Designing a Small Helical Binder for a tRNA Ligase Domain

The target is a His/Gly/Thr/Pro-type tRNA ligase C-terminal domain-containing protein from Paenibacillus. In this enzyme family, the C-terminal domain typically helps recognize the tRNA anticodon.

Target sequence: MESIMEMLRERELSLPVAQAAVVPIGEEGKSGALKAAAALRRAGIRTSLETGSRRLKKTLAAASAKGIRYVVLVGSDEAASGVVRLKDMRESKESLLSMQEAAAMIQDQPY

Starting binder sequence: MNLRELRRILRMIRYALIRQEDMLVDLLDTAGPGSARIILRILETFNVFWEYLDAFEDVIEREERRRRNQ

Backbone model:
């Protein structure tokens, strides 16, 4: 299908809505956030990783504006404890979960 | 090239990327501070690859739906 190549040229590649956005909290959270993003991707979850230095409030607002349902927060405490903070942007709930639990929760309600 | 073949190729690329990420994450667990910084920078660049890969898959999926509905 030659038109797929044409579609890519004629419009800027649109980024699909990720199911989850992973956000490191502080420099100490970067390693854990990268591990979390890799784990979610291995589970088949479309995942974006925040790599910028934006303040958390702006990052959450951007995720909400893009319609991303889940935000996975990883700071030093979470990394040290082997957990992540899963924020469900639709239900306005926050849970402290293992990566396995977080991945399962996202897979159960991916939209 | 047809949509089925494009989708197969993208799945192969996705699988390779997952394997490379897994190896780097495993290596990160035993790396010293200097090597760890380099590994983290490499993993950060993978985010660009994932963004484009997901976009390509989305375009293909939308085109497949469009053809079924026509």
């Amino acid at each position: 299908m030659e038109s797929i190549m044409e579609m890519l040229r004629e419009r800027e590649l649109s980024l699909p809505v990720a199911q989850a956005a992973v956000v490191p909290i502080g420099e100490e959270g970067k390693s854990g956030a990268l591990k979390a993003a890799a784990a979610l991707r291995r589970a088949g979850i479309r995942t974006s990783l925040e790599t910028g230095s934006r303040r958390l409030k702006k990052t959450l607002a951007a995720a909400s504006a893009k319609g991303i349902r889940y935000v996975v927060l990883v700071g030093s405490d979470e990394a040290a404890s082997g957990v992540v903070r899963l924020k469900d942007m639709r239900e306005s709930k926050e849970s402290l979960l293992s990566m396995q639990e977080a991945a399962a929760m996202i897979q159960d309600q991916p939209y | 090239m047809n949509l089925r073949e494009l989708r197969r190729i993208l799945r192969m690329i996705r699988y390779a990327l997952i394997r490379q990420e897994d190896m780097l994450v495993d290596l990160l667990d035993t790396a010293g501070p200097g090597s760890a910084r380099i590994i983290l920078r490499i993993l950060e660049t993978f985010n660009v690859f994932w963004e484009y890969l997901d976009a390509f898959e989305d375009v293909i999926e939308r085109e497949e739906r469009r053809r079924r509905n026509q």

The site on the target combines two characters. Positive charge comes from R11, K30, K35, R41, R42 and R46, while L13, L15, P16, V17, L34 and L49 offer greasy surface. The binder is a 70-residue minibinder that meets the site with two helices. Helix 1 contributes acids such as D22 and D29, which pair with R42 and K35. Helix 2 brings L40, L43, N47, W50, F56 and D58, among others.

All structures here are predicted, and the verdicts on binding are computed from how those modelled interfaces score; nothing has been measured. Each mutant is compared with the incumbent, the best design so far.

1. What happens when helix 1 takes I18Y and helix 2 takes Y52H? Result: predicted affinity falls sharply, and the incumbent stays. I18 had packed against the target's R42, and Y52 against its L13. The mutant's modelled pose is too uncertain to show what replaces those contacts. Tyrosine's extra bulk at 18 may be hard to fit, but the two mutations cannot be separated.

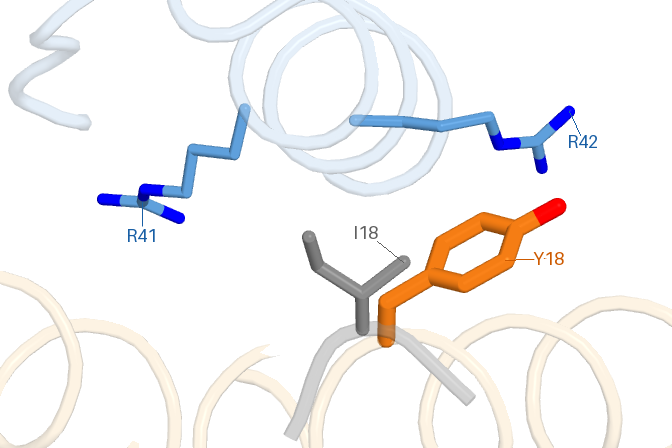
I18Y in close-up beside R41 and R42 of the target, with the old side chain gray, the new one orange and the target's residues blue. Only one of the repeated predictions is pictured each time, with dashes for its possible hydrogen bonds; the text counts only contacts that most of the models share.

2. Can helix 2 swap one aromatic for another with W50Y, while L3F enlarges a side chain on helix 1? Result: predicted affinity is essentially unchanged, so the incumbent is kept. Y50 still packs on the target's R41, as W50 did, and position 3 has no steady contact before or after. Probably an aromatic ring is enough to cover this arginine.

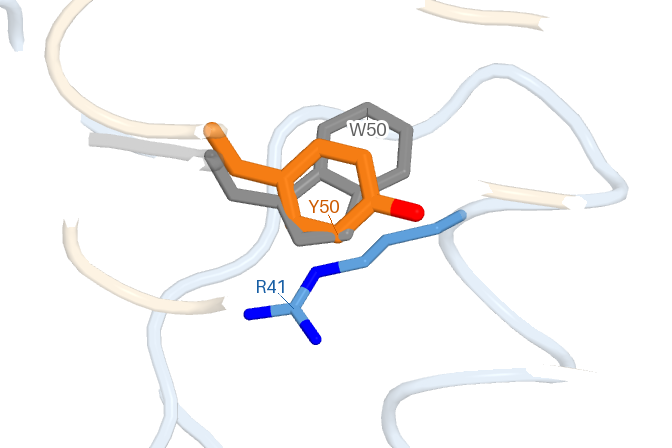
W50Y in close-up, beside the target's R41.

3. What if position 50 gives up its ring altogether, as W50Q, alongside L6V on helix 1? Result: the mutant is much less likely to bind, by the model, and is not carried forward. W50 had rested on R41, whereas L6 had no steady contact. No reliable pose emerges for the mutant. Losing the aromatic surface is a plausible cause, though L6V is not excluded.

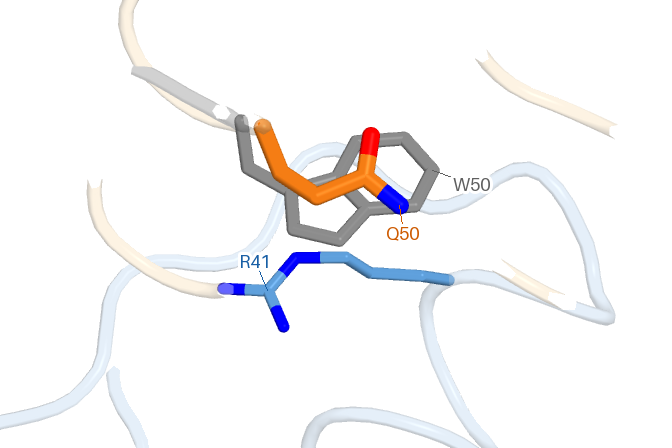
W50Q in close-up, beside the target's R41.

4. Would a small greasy side chain serve at position 50, with W50V joined by A55N further along helix 2? Result: predicted affinity is lower, and the incumbent remains. The binder shifts on the target. V50 still touches R41, but N47 loses its hydrogen bond to the backbone of L49, even as E51 gains one there. Valine offers less surface than tryptophan, which may contribute; A55N may matter too.

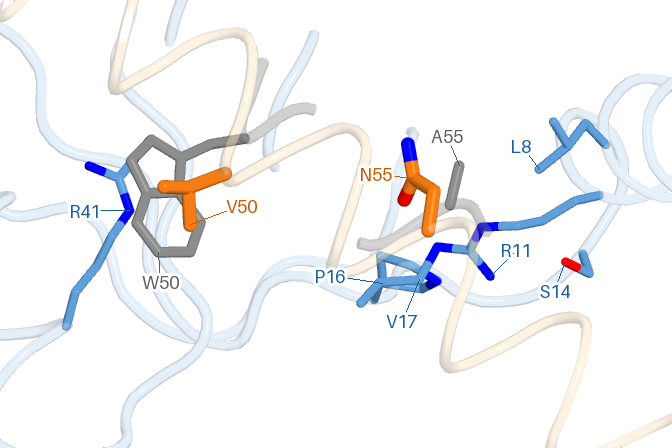
W50V and A55N in close-up, with L8, R11, S14, P16, V17 and R41 of the target.

5. Can the binder do without an acid on helix 1 and a leucine on helix 2, through E21A + L40N? Result: the model rates this mutant far less likely to bind, and it is dropped. E21 had packed on A38 and formed a salt bridge with R41; L40 had packed on S31 and L34. The new pose cannot be trusted in detail. Alanine removes a charge and asparagine adds polarity near L34, so either could hurt.

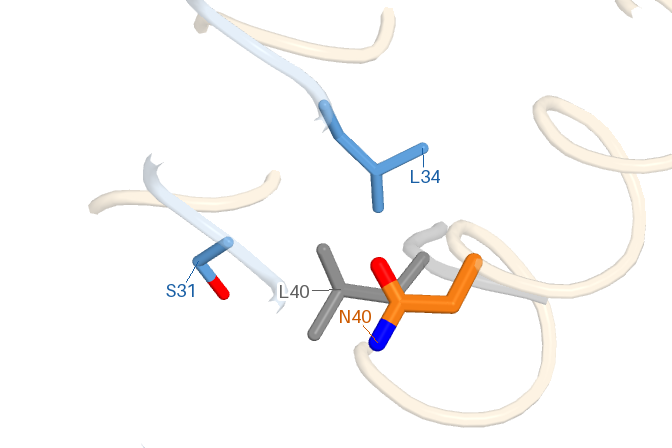
L40N in close-up, beside S31 and L34 of the target.

6. Does the length of an acid matter on helix 2, where E51D shortens one and D58E lengthens another? Result: there is a large drop in predicted affinity, and the incumbent holds. D58 had packed on P16 and paired with R46, while E51 only grazed L15. The prediction gives no dependable new arrangement. Charge is preserved at both positions, so side-chain length is the likelier issue, at one or both.

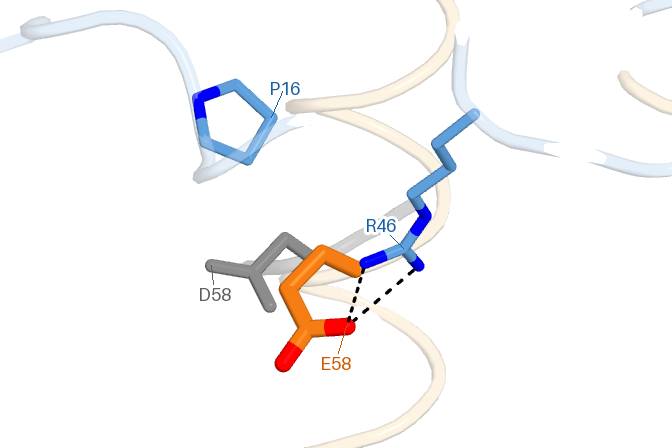
D58E in close-up, beside P16 and R46 of the target.

7. How does helix 1 fare when it becomes greasier, with I18L + D22F? Result: predicted affinity falls, and the mutant is set aside. Both original residues met R42: I18 by packing, D22 through a salt bridge. The mutant's own contacts are unclear, but phenylalanine has no charge with which to keep that bridge, a probable part of the loss.

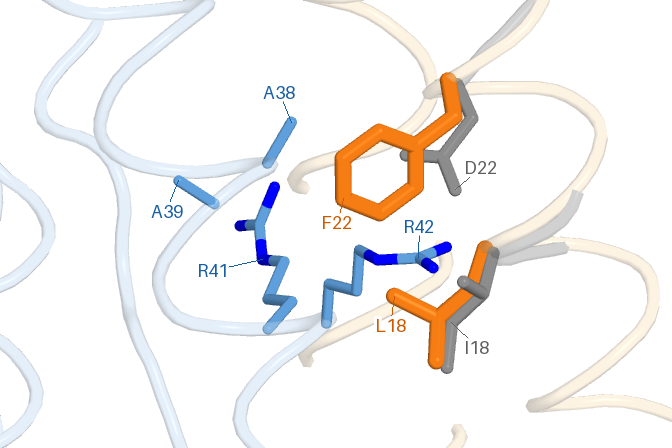
I18L and D22F, laid onto the earlier design's pose, near A38, A39, R41 and R42 of the target.

8. Can D29E on helix 1 and F56V on helix 2 pass as conservative changes? Result: they do not in the model, where binding becomes much less likely; the incumbent stays. D29 had formed a salt bridge with K35, and F56 had packed on L13. The mutant's placement is unresolved. Valine is smaller than phenylalanine and may cover L13 poorly, but D29E could share the blame.

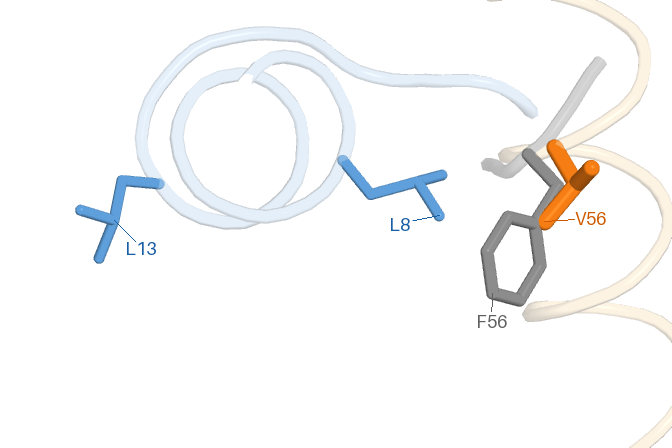
F56V in close-up, beside L8 and L13 of the target.

9. What if the greasy side chains of helix 2 are reshaped, with L40F + F56M? Result: the mutant is less likely to bind, by the model, and is not kept. F40 still packs on L34 but trades S31 for K30, while M56 loses the steady contact with L13 that F56 had. That lost contact may explain the fall, though the bulkier ring at 40 could also contribute.

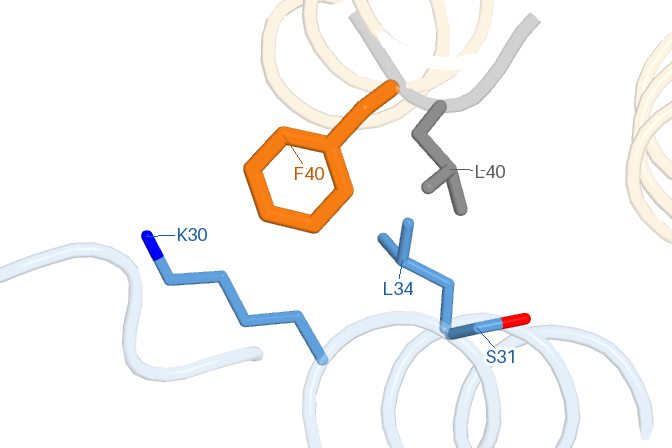
L40F in close-up, with K30, S31 and L34 of the target.

10. Can helix 1 accept a longer acid, D22E, while helix 2 trades an amide for an acid, N47D? Result: predicted affinity falls a long way, and the incumbent survives. D22 had paired with R42. N47 had packed on L49 and hydrogen-bonded both to R41 and to the backbone of L49. No firm pose shows what remains. Aspartate lacks asparagine's amide group, which may disrupt that bonding, but D22E clouds the reading.

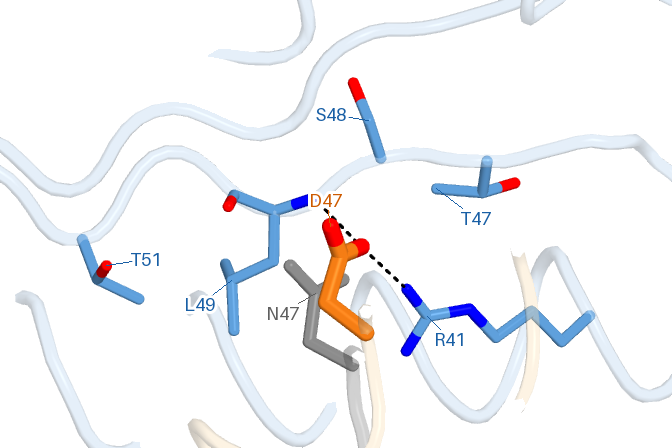
N47D in close-up, with R41, T47, S48, L49 and T51 of the target.

11. Does W50Q do any better when its partner is A55T, also on helix 2? Result: predicted affinity is still lower than the incumbent's, so nothing changes hands. The pose moves. Q50 keeps touching R41, and T55 now packs on R11, where A55 had only brushed S14 and P16. Glutamine lacks an aromatic face for R41, and threonine is bulkier than alanine; either might cost binding.

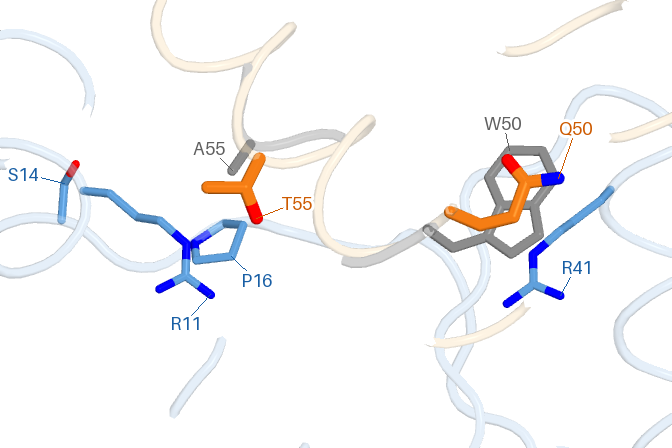
W50Q and A55T in close-up, with R11, S14, P16 and R41 of the target.

12. What do I18H and V25L do to the face of helix 1? Result: predicted affinity rises, and this mutant becomes the incumbent. H18 packs on both R41 and R42, where I18 had met only R42, and L25 keeps the contact with K35. On helix 2, E44 gains T51 while L40 loses its packing on L34. Histidine's polar ring may suit the arginine pair, but V25L could also help.

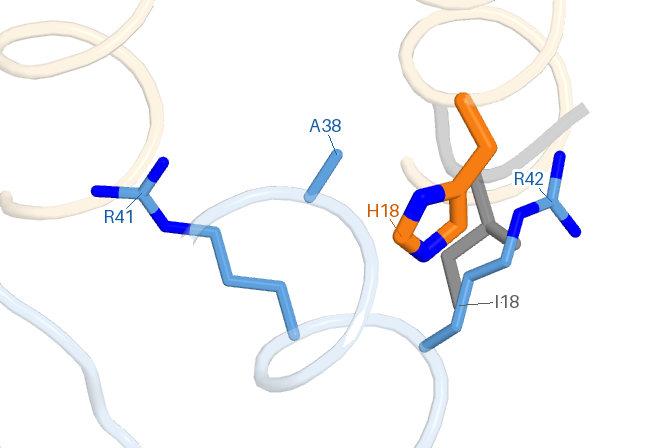
I18H in close-up, with A38, R41 and R42 of the target.

13. Can a large ring replace the amide at position 47, with N47W + E44Q on helix 2? Result: the model considers this mutant less likely to bind, and the incumbent stands. W47 spreads over A37, R41, T47, S48 and L49, but N47's hydrogen bonds to R41 and to the backbone of L49 disappear. Q44 still packs on T51, and D58 loses its salt bridge with R46. More packing apparently does not repay the lost polar contacts.

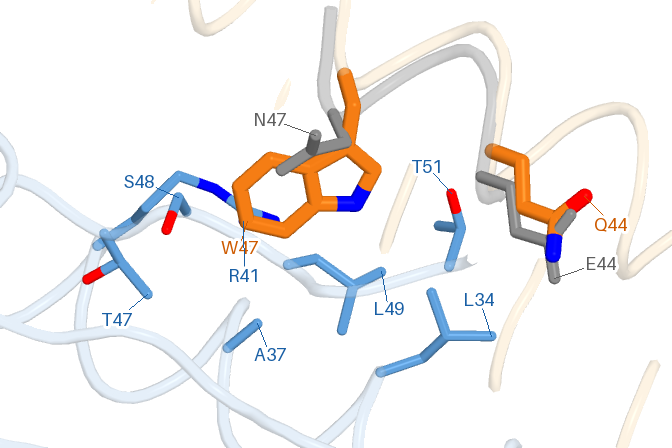
N47W and E44Q in close-up, with L34, A37, R41, T47, S48, L49 and T51 of the target.

14. What if position 44 on helix 2 turns greasy, as E44I, with A31S in the loop between the helices? Result: predicted affinity is higher, and both mutations carry forward. I44 packs on T51 as E44 did, while position 31 touches nothing steadily. Elsewhere, E63 pairs with R11, but R66 sits near that same positive charge, and two bonds vanish: N47 to the backbone of L49, and D58 to R46. These contacts do not clearly explain the gain.

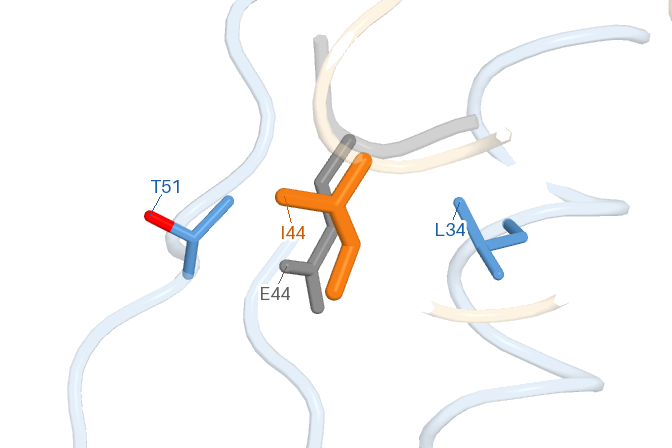
E44I in close-up, beside L34 and T51 of the target.

15. Does helix 2 tolerate a reversed charge at E51R, together with the subtle reshaping of L40I? Result: this mutant is more likely to bind, by the model, and takes over as incumbent. E51 had packed on L15; R51 packs on L15, A18 and S48 and hydrogen-bonds to the backbone of P16. I40 packs on K30 and L34, which L40 had barely reached, and N47 regains its bond to the backbone of L49. Arginine's length and polarity may help, though L40I shares the credit.

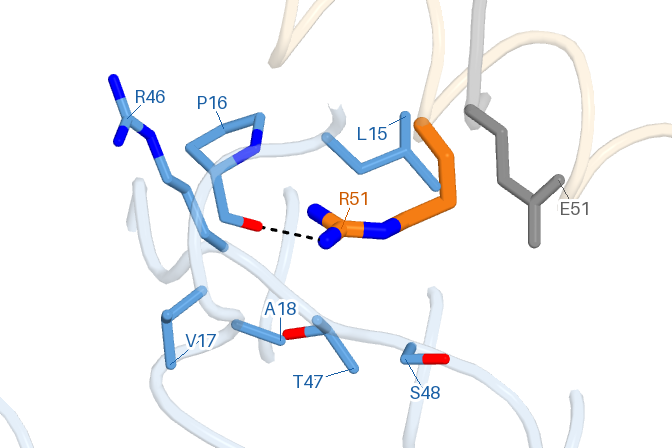
E51R in close-up, with L15, P16, V17, A18, R46, T47 and S48 of the target.

16. Can an added acid, V59E on helix 2, exploit the target's positive charge, with M23S on helix 1? Result: predicted affinity barely moves, so the incumbent remains. E59 packs on R11 and forms a salt bridge with it, where V59 had no steady contact; position 23 has none before or after. The new bridge brings no visible benefit, and the contacts do not say why.

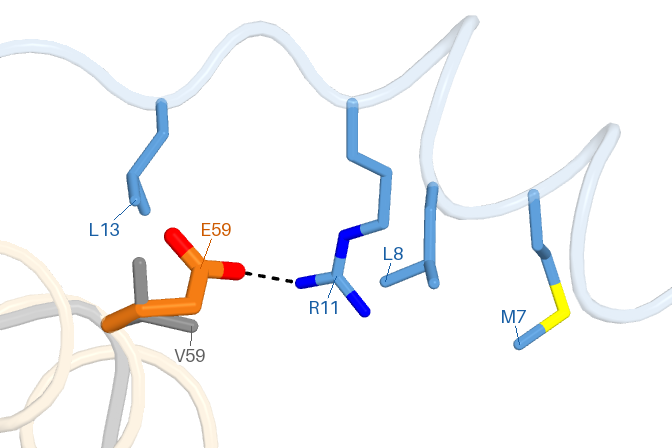
V59E in close-up, with M7, L8, R11 and L13 of the target.

The best design overall is the mutant from trial 15, carrying I18H, V25L, A31S, L40I, E44I and E51R. Its predicted affinity is far higher than the starting design's, and its modelled interface is confident.

Final binder sequence: MNLRELRRILRMIRYALHRQEDMLLDLLDTSGPGSARIIIRILITFNVFWRYLDAFEDVIEREERRRRNQ

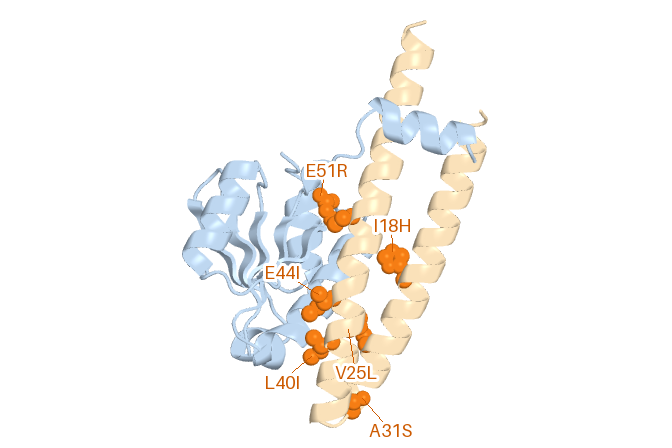
The whole final complex, with the target pale blue, the binder pale orange, and the side chains that differ from the start shown as orange spheres.

What does this target want from a binder? The predictions favor acids facing its basic residues: D22 toward R42, D29 toward K35, and D58 and E61 toward R46. Lengthening D22, D29 or D58 always accompanied a large loss, but never as a lone mutation. Extra charge is no guarantee either, as V59E shows.

Position 50 favors an aromatic: tryptophan and tyrosine rank alike over R41, while valine and glutamine do worse in mixed company. Position 47 favors asparagine, whose hydrogen bonds neither aspartate nor tryptophan appears to replace.

Near L34, position 40 seems to want a branched greasy side chain, leucine or isoleucine, rather than asparagine or phenylalanine. Isoleucine at 44, histidine at 18 and arginine at 51 all arrived in improved mutants, each with a partner, so their separate worth is unproven. It seems prudent to avoid bulk at A55 and to keep F56, though those losses were shared too.